# Nanobody design against an Azospirillum transposase DDE domain protein

The target is the transposase IS204/IS1001/IS1096/IS1165 DDE domain-containing protein from Azospirillum.

Target sequence, possibly a single domain: MPTSADTVLRLVRALPLPECAPPSVLGVDDWALRKGRSYGTILVDLKARRVVDLLPDRTAQTLTDWLNDRDTVTVIARDRSTEYARGSALGAPGAVQVADR

Starting nanobody, numbered sequentially rather than by an antibody scheme: QVQLVESGGGSVQAGGSLRLSCAASGSTSNIWVMGWFRQAPGKEREGVAALSSDAGTTGYANSVKGRFTVSLDNAKNTVYLQMNSLKPEDTALYYCAAIESRFSGYTGYLIDDYWGQGTQVTVSA

Structure prediction before any mutation:
Amino acid sequence: MPTSADTVLRLVRALPLPECAPPSVLGVDDWALRKGRSYGTILVDLKARRVVDLLPDRTAQTLTDWLNDRDTVTVIARDRSTEYARGSALGAPGAVQVADR
Amino acid sequence: QVQLVESGGGSVQAGGSLRLSCAASGSTSNIWVMGWFRQAPGKEREGVAALSSDAGTTGYANSVKGRFTVSLDNAKNTVYLQMNSLKPEDTALYYCAAIESRFSGYTGYLIDDYWGQGTQVTVSA
Repeated sequence: MPTSADTVLRLVRALPLPECAPPSVLGVDDWALRKGRSYGTILVDLKARRVVDLLPDRTAQTLTDWLNDRDTVTVIARDRSTEYARGSALGAPGAVQVADR
Repeated sequence: QVQLVESGGGSVQAGGSLRLSCAASGSTSNIWVMGWFRQAPGKEREGVAALSSDAGTTGYANSVKGRFTVSLDNAKNTVYLQMNSLKPEDTALYYCAAIESRFSGYTGYLIDDYWGQGTQVTVSA
């Protein structure tokens, strides 16, 4: 069965994972299938060293929506993406952004 | 590559118990999530239970909460599904799945999914 980004997201969403505790130090980065182009945003709890979630695109709006309900995030580590910068500022305006990747 | 092999399926009367096993082998150090799916004849595959690779968090479909327990033996790289109070509607082919998340540095994270061949569970009334 061929694997695509949409197929992997459906798998992740079909698994009944509990919601993780909201992270305080959040990593924001791209994810892709091993042979594909970047498909979306991966969210990592950098203190726990655990993947928290996969988002279906790399847009600021999707990141903003994810962050809106999570007021524990105090640090966001991200690359220099303008979309991640905007999404972080809108979704977690009190968080310190570290853009070194 | 990760290989998954399920075992422990069989036939049991309603109210009974079974324990499924899913042994993972190969390059397992980057597995993020392991879990169980099932598919009854003529139905869509559905998620049943899952755990993080460190067994720190678990989750269950509403239809199995309180009856099924997922656990991990790190020494054996084996995930278990303990199924209690089985009902005829639990009859299905049960699949183990794993999701690998590997940091690639320059391109972010690479995601892969792996599946076992399935083990049959049949619950008679």

All structures and binding changes described here are computational predictions, not experimental observations.

## The binder's CDR loops and the target's strands

The first candidate, Gly59→Phe/Thr107→Asp/Asp112→Glu, ranked far worse than the starting nanobody. In the start, binder Gly59 lay lightly against target Pro16, Leu17 and Pro18, and binder Asp112 formed a salt bridge with target Arg34. A phenyl ring may have crowded that target loop, and the longer glutamate may have misplaced the charge. No reliable complex emerged to test either idea.

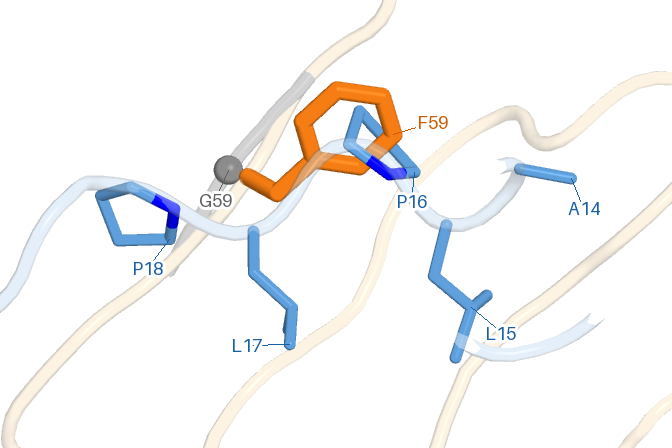
Gly59→Phe near target Pro16, Leu17 and Pro18, overlaid on the starting pose, with the old side chain gray, the new one orange and target residues blue. Dashes in these pictures mark polar contacts in a single prediction; the text counts only contacts that most of the models share.

Trp32→Tyr/Leu110→Gly/Asp112→Glu had a strongly negative predicted effect and left the binding mode uncertain. Binder Trp32 had covered target Val12, Val51 and Leu54 and hydrogen-bonded to the Val51 backbone, a job that a smaller ring might do less well. Glycine also removed the side chain with which binder Leu110 had leaned on target Arg34.

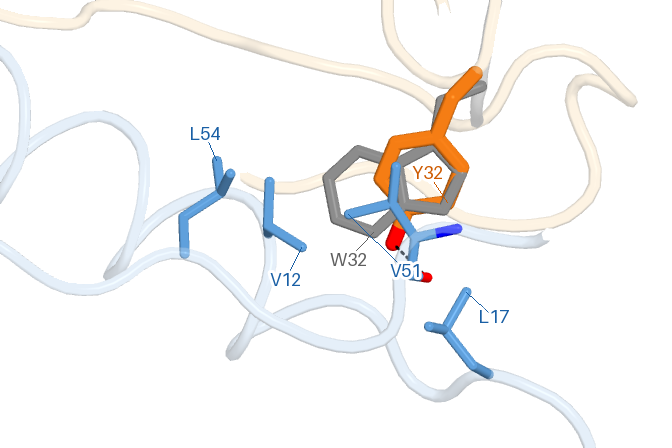
Trp32→Tyr beside target Val12, Leu17, Val51 and Leu54.

With Gly59→Tyr/Thr107→Ile/Tyr109→Arg/Asp113→Glu, predicted affinity fell sharply. Binder Tyr109 had rested its ring against target Asp29, Trp31, Ile42 and Val44 while its backbone paired with target Asp30 and Ala32. Arginine would bring a flexible, charged chain to this mostly nonpolar surface. That is a plausible cause, although the model could not place the candidate with confidence.

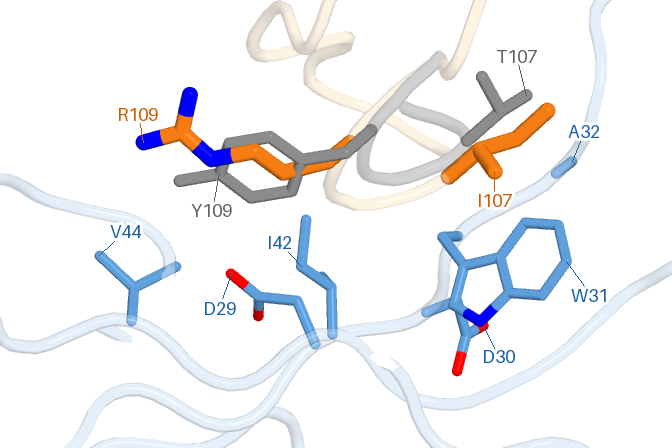
Tyr109→Arg and Thr107→Ile near target Asp29 to Ala32, Ile42 and Val44.

Asp54→His/Phe103→Tyr/Tyr109→Arg was also much less likely to bind, by the model, and had no dependable pose. Besides replacing the ring at binder position 109 again, it removed the carboxylate through which binder Asp54 had paired with target Arg50. Binder Phe103 had only grazed target Asp29, so its substitution seemed the lesser disturbance.

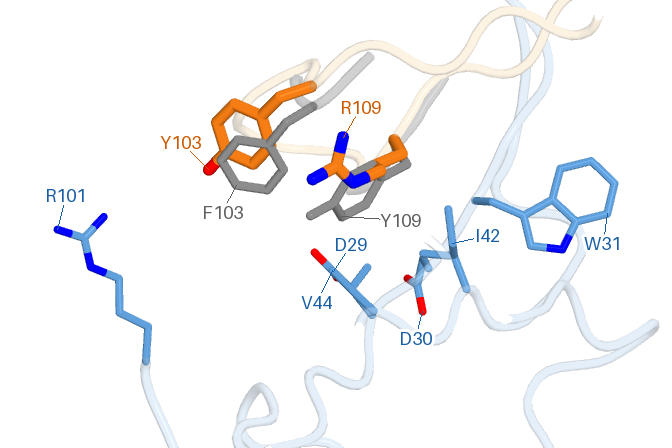
Tyr109→Arg and Phe103→Tyr near target Asp29, Trp31, Ile42, Val44 and Arg101.

The next candidate, Trp32→Tyr/Gly59→Tyr/Gly108→Leu, ranked far below the parent sequence. It shrank the ring over target Val12, Val51 and Leu54 and added bulk at both binder glycines, of which Gly108 had sat beside target Asp29 and Asp30. A glycine with little contact may still matter for clearance or backbone shape, but the uncertain structure could not show this.

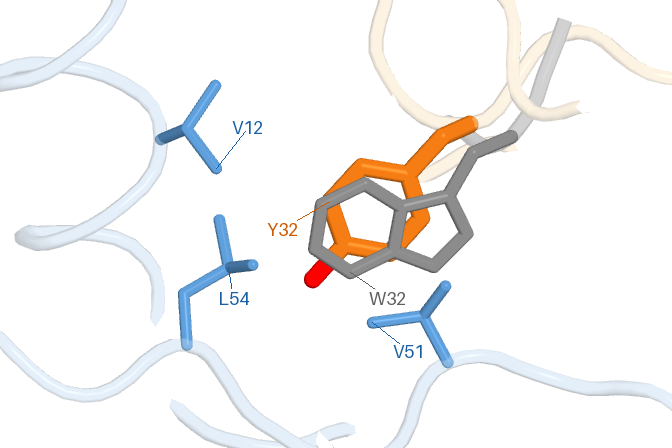
Trp32→Tyr against target Val12, Val51 and Leu54.

Phe103→Leu/Gly108→Ser/Ile111→Tyr was expected to hurt badly, and no convincing pose was found. Of the replaced binder residues, Ile111 had been the most engaged, touching target Trp31 with its side chain and target Ala32 through backbone hydrogen bonding. A long, hydroxyl-tipped ring may have been too much for that nonpolar space.

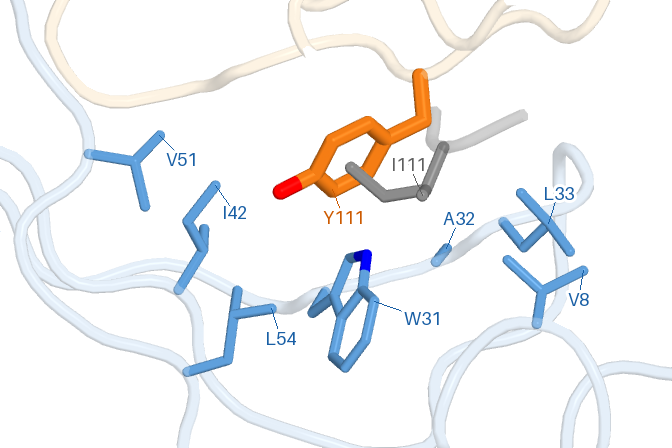
Ile111→Tyr among target Val8, Trp31, Ala32, Ile42 and Leu54.

For Thr107→Phe/Gly108→Ser/Leu110→Tyr, predicted affinity fell, though less steeply. Binder Ser108 hydrogen-bonded to target Asp29 and lay against target Asp30, while binder Phe107 found no lasting partner. Binder Tyr110 rested on target Ala32, whereas the leucine had contacted target Arg34, which now hydrogen-bonded to binder Tyr114. The contacts did not clearly explain the decline, and added hydrogen bonds were not enough to prevent it.

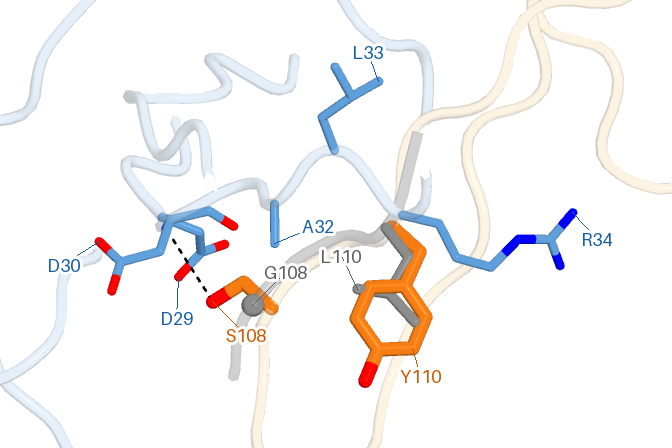
Leu110→Tyr and Gly108→Ser along target Asp29, Asp30, Ala32 and Arg34.

Gly35→Asp/Phe103→Leu/Ile111→Leu ranked much worse and could not be positioned reliably. Binder Gly35 had been just within reach of target Leu15, so aspartate probably put a charge beside a hydrophobic side chain, where it would be costly to shield from water. The substitution at binder position 111 kept a nonpolar residue next to target Trp31, and its own effect could not be separated.

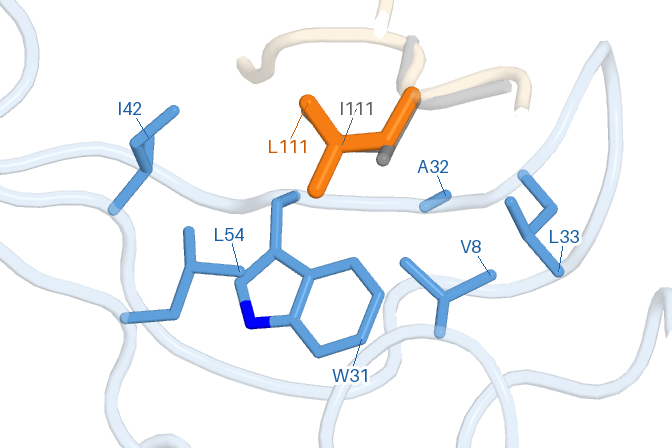
Ile111→Leu near target Val8, Trp31, Ala32, Ile42 and Leu54.

The predicted effect of Tyr109→His/Leu110→Gly/Asp112→Glu was strongly negative, with the complex left unresolved. Histidine offered a smaller, more polar ring to target Trp31, Ile42 and Val44. The other substitutions altered binder residues that had held target Arg34, and glycine may also have loosened the stretch of CDR3 that paired with the target strand.

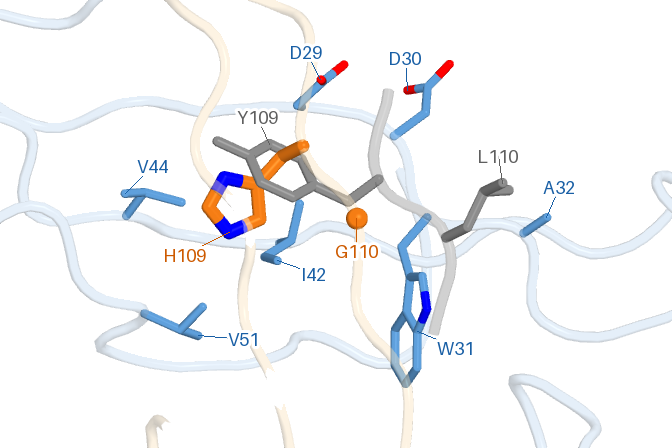
Tyr109→His and Leu110→Gly near target Asp29 to Ala32, Ile42 and Val44.

## The base of CDR3 and the target's helical face

Arg102→Phe/Ile111→Leu/Asp113→Lys ranked better than the start and became the parent sequence. Binder Leu111 kept the isoleucine's contacts, reached further to target Val8 and Leu54, and added backbone hydrogen bonding with target Arg34. Binder Lys113 lay across target Val8 and Leu11, where aspartate had reached only Leu11. Binder Phe102 merely brushed target Arg34, and binder Trp32 lost its hydrogen bond to the backbone of target Val51.

Fuller coverage around target Val8 was a likely source of the gain, since leucine branches further from the backbone than isoleucine and lysine has a long aliphatic stem. However, Ile111→Leu had also appeared in a candidate that ranked far worse, so the credit belonged to the combination.

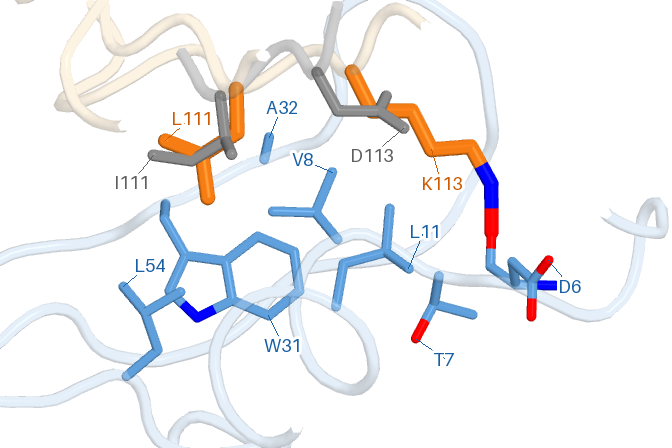
Ile111→Leu and Asp113→Lys near target Val8, Leu11, Trp31, Ala32 and Leu54.

Against this new parent sequence, Trp32→Tyr/Ala55→Gly/Leu111→Ile/Lys113→Asp lowered predicted affinity greatly and gave no trustworthy structure. It reverted both binder residues that had reached target Val8. Those reversions only restored starting residues, which had supported a defined complex, so the smaller ring at binder position 32 was again a suspect. Binder Ala55 had made no consistent contact.

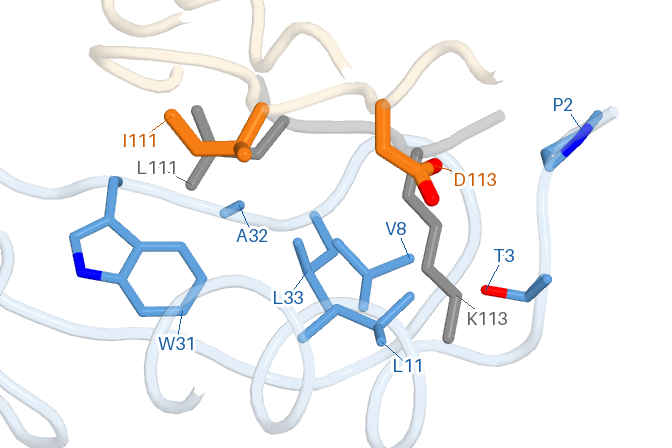
Leu111→Ile and Lys113→Asp near target Val8, Leu11, Trp31 and Ala32.

Ile99→Trp/Gly108→Arg/Asp112→Met made the nanobody far less likely to bind, by the model. Binder Ile99 had fitted against target Leu11 and Val12 on the helix, where tryptophan may have been too large. Methionine removed a negative charge near target Arg34 and Lys35, although binder Asp112 touched them only lightly in this parent sequence. Without a credible pose, the cause stayed open.

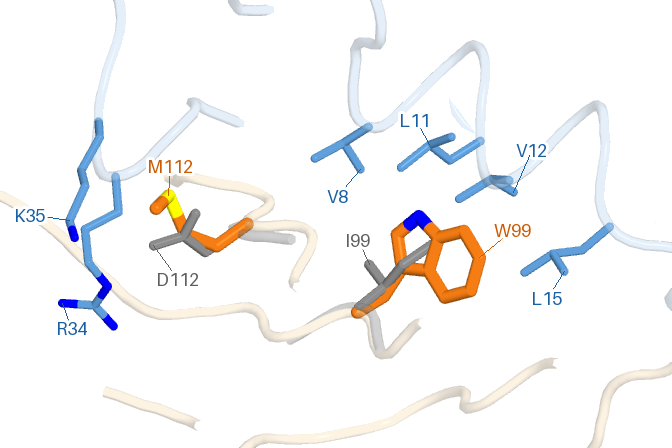
Ile99→Trp and Asp112→Met near target Leu11, Val12, Arg34 and Lys35, overlaid on the parent pose.

A large drop in predicted affinity followed Leu51→Arg/Asp54→Ser/Gly59→Ala/Ile99→Pro, and the model settled on no clear arrangement. The replaced CDR2 residues had made only glancing contacts, with target Pro16, Leu17, Pro18 and Arg50. Proline at binder position 99 would both reduce the surface offered to target Leu11 and Val12 and remove a backbone amide hydrogen, possibly distorting the start of CDR3.

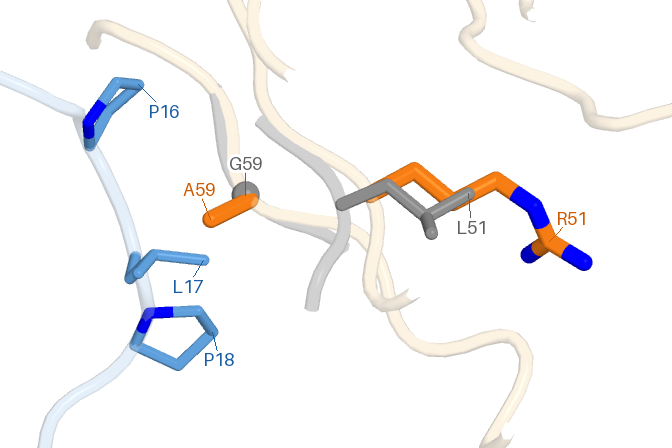
Gly59→Ala and Leu51→Arg beside target Pro16, Leu17 and Pro18, overlaid on the parent pose.

Glu100→Ile/Phe102→Trp/Lys113→Leu ranked far worse. Binder Ile100 and Trp102 lost the light contact their predecessors had with target Arg34. Binder Leu113 only skimmed target Leu11 and no longer covered Val8. The loosening extended to unchanged binder residues, as Ile99 came away from target Leu11 and Leu111 from target Val8. Making these side chains more hydrophobic had not tightened the fit, which suggested that reach and shape mattered more.

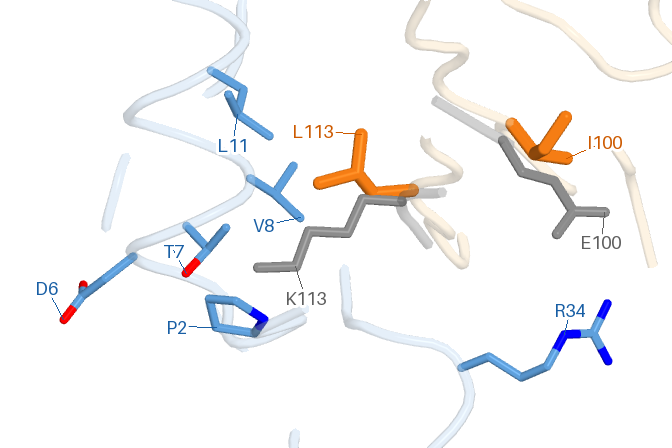
Lys113→Leu and Glu100→Ile with target Asp6, Val8, Leu11 and Arg34.

## CDR2 and the target's proline-rich loop

Asp54→Gly/Gly59→Thr/Tyr109→Thr was expected to hurt severely, and its placement was doubtful. It removed the binder's acid near target Arg50 and put a branched side chain beside target Pro16 and Pro18. At binder position 109, threonine was probably too short to span target Trp31, Ile42 and Val44 as the tyrosine had.

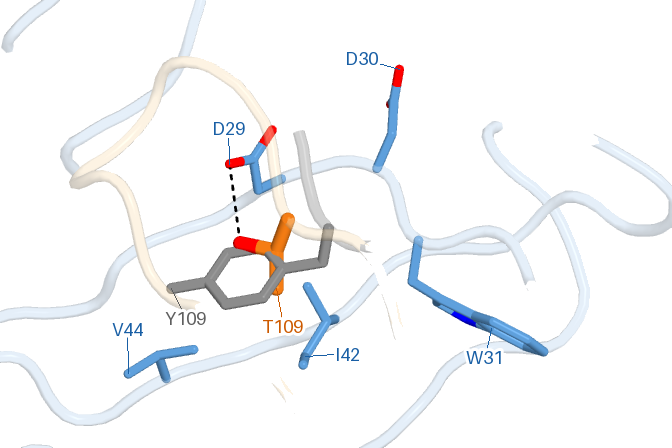
Tyr109→Thr near target Asp29, Trp31, Ile42 and Val44.

With Thr57→Leu/Phe102→Tyr/Phe103→Tyr/Thr107→Lys, predicted affinity rose, and all four substitutions passed into the parent sequence. Binder Thr57 had only grazed target Pro18, whereas leucine settled against target Pro18, Cys20 and Arg50. A longer nonpolar side chain suits a proline ring, a cysteine and the stem of an arginine.

The other binder residues stayed peripheral, with Tyr102 near target Arg34, Tyr103 near target Asp29 and Arg101, and Lys107 near target Asp30. Leu57 was therefore the likeliest contributor, though it was never tested alone.

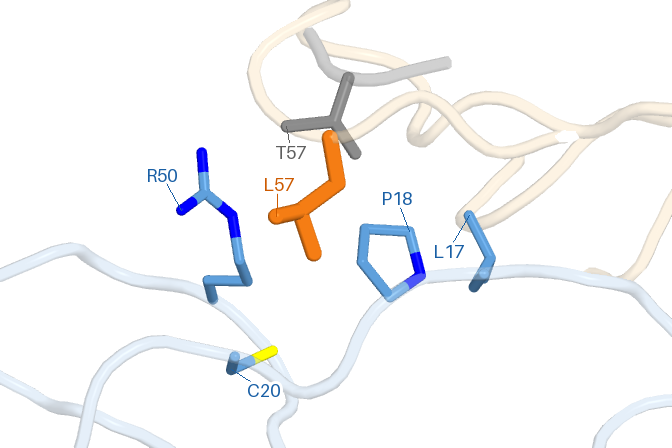
Thr57→Leu beside target Leu17, Pro18, Cys20 and Arg50.

## The binder's contacts with target Leu17, Arg34 and Arg50

Val33→Pro/Gly35→Lys/Leu110→Ala ranked far below the updated parent sequence, with no well-defined complex. Binder Val33 had sat against target Leu17, and proline may have bent the backbone there. Lysine at binder position 35, like the earlier aspartate, brought bulk and charge toward target Leu15, suggesting that neither sign of charge suited the spot. Binder Leu110 had only slight contact to lose, with target Ala32.

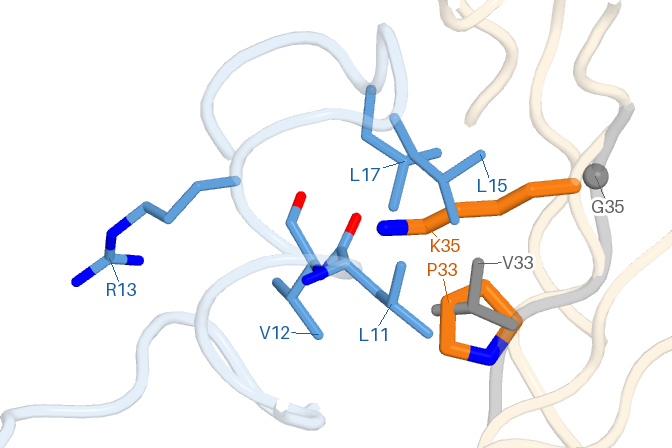
Val33→Pro and Gly35→Lys near target Leu11, Val12, Leu15 and Leu17, overlaid on the parent pose.

For Glu100→Ser/Tyr109→Ala/Asp112→Gly, the predicted effect was large and negative. In this parent sequence, binder Glu100 and Asp112 both formed salt bridges with target Arg34. The candidate removed those acids along with the ring that covered target Trp31, Ile42 and Val44. Either loss might explain why the model could no longer seat the nanobody reliably.

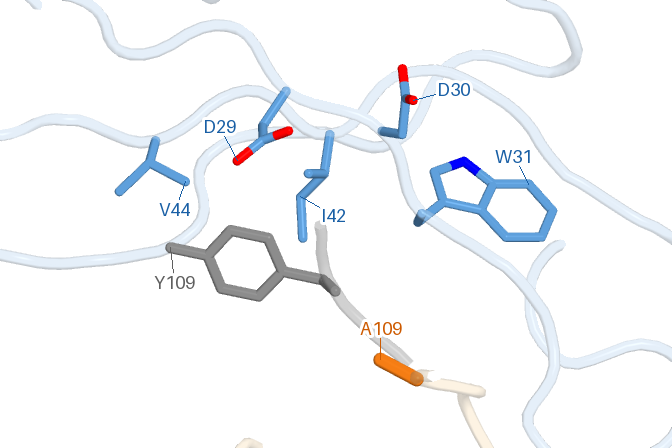
Tyr109→Ala near target Asp29, Trp31, Ile42 and Val44, overlaid on the parent pose.

Asp54→Arg/Thr58→Ser/Gly108→Ser/Leu111→Arg was much less likely to bind, by the model, and its pose was uncertain. Binder Asp54 had been salt-bridged to target Arg50, so arginine would set like charges together. At binder position 111, arginine would push a charge among target Val8, Trp31 and Leu54. Both looked more disruptive than the serines, which replaced residues making only marginal contact.

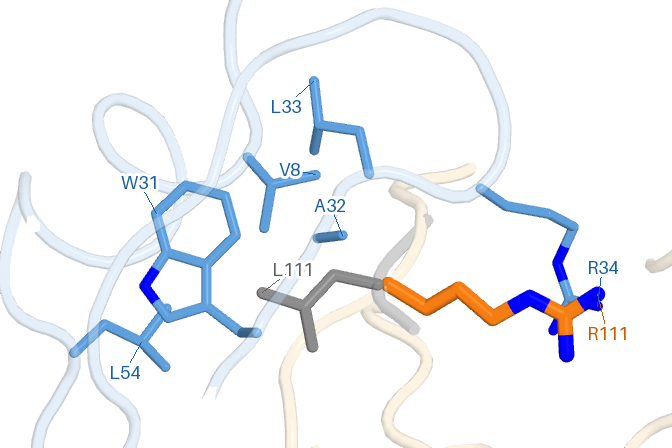
Leu111→Arg among target Val8, Trp31, Ala32, Arg34 and Leu54, overlaid on the parent pose.

## The interface as a whole

The best design carried Thr57→Leu/Arg102→Tyr/Phe103→Tyr/Thr107→Lys/Ile111→Leu/Asp113→Lys relative to the start. It ranked far better than the starting nanobody, although confidence in its predicted interface was only moderate.

Final sequence: QVQLVESGGGSVQAGGSLRLSCAASGSTSNIWVMGWFRQAPGKEREGVAALSSDAGLTGYANSVKGRFTVSLDNAKNTVYLQMNSLKPEDTALYYCAAIESYYSGYKGYLLDKYWGQGTQVTVSA

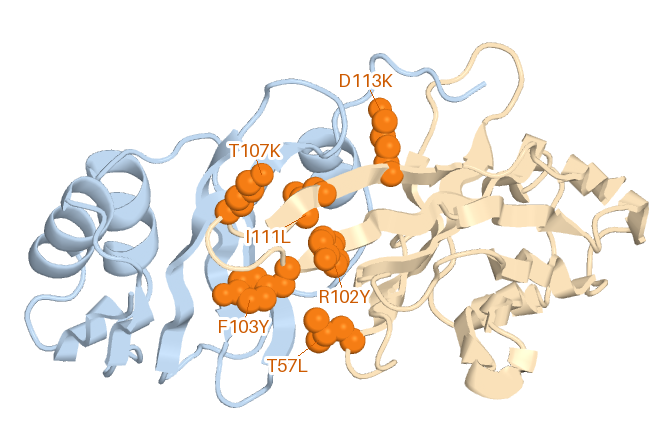
The final complex, with the target pale blue, the binder pale orange and side chains that differ from the start as orange spheres.

Because substitutions always came in groups, preferences at single positions remain inferences. The predictions favor a CDR3 that pairs its backbone with target Asp30, Ala32 and Arg34. Along it, they favor binder Tyr109 over target Trp31, Ile42 and Val44, and binder Leu111 among target Val8, Trp31 and Leu54.

The target's helix and following loop appear to want well-fitted nonpolar side chains: binder Trp32 and Ile99 at target Val12, binder Phe37 and Trp115 at target Leu11, binder Val33 and Ala50 at target Leu17, and binder Leu57 at target Pro18 and Cys20. Binder Lys113 suited the edge, laying its stem over target Val8 and Leu11 and, in the final model, hydrogen-bonding to the backbone of target Asp6. Acids are favored opposite the target's arginines, with binder Asp54 facing Arg50 and binder Glu100 and Asp112 facing Arg34.

The predictions argue against replacing those acids, giving up binder Trp32 or Tyr109, enlarging binder Gly35 or Gly59, placing proline at binder position 33 or 99, or directing charges into the nonpolar patches. They favor extending well-shaped nonpolar contact while leaving the backbone pairing and salt bridges intact.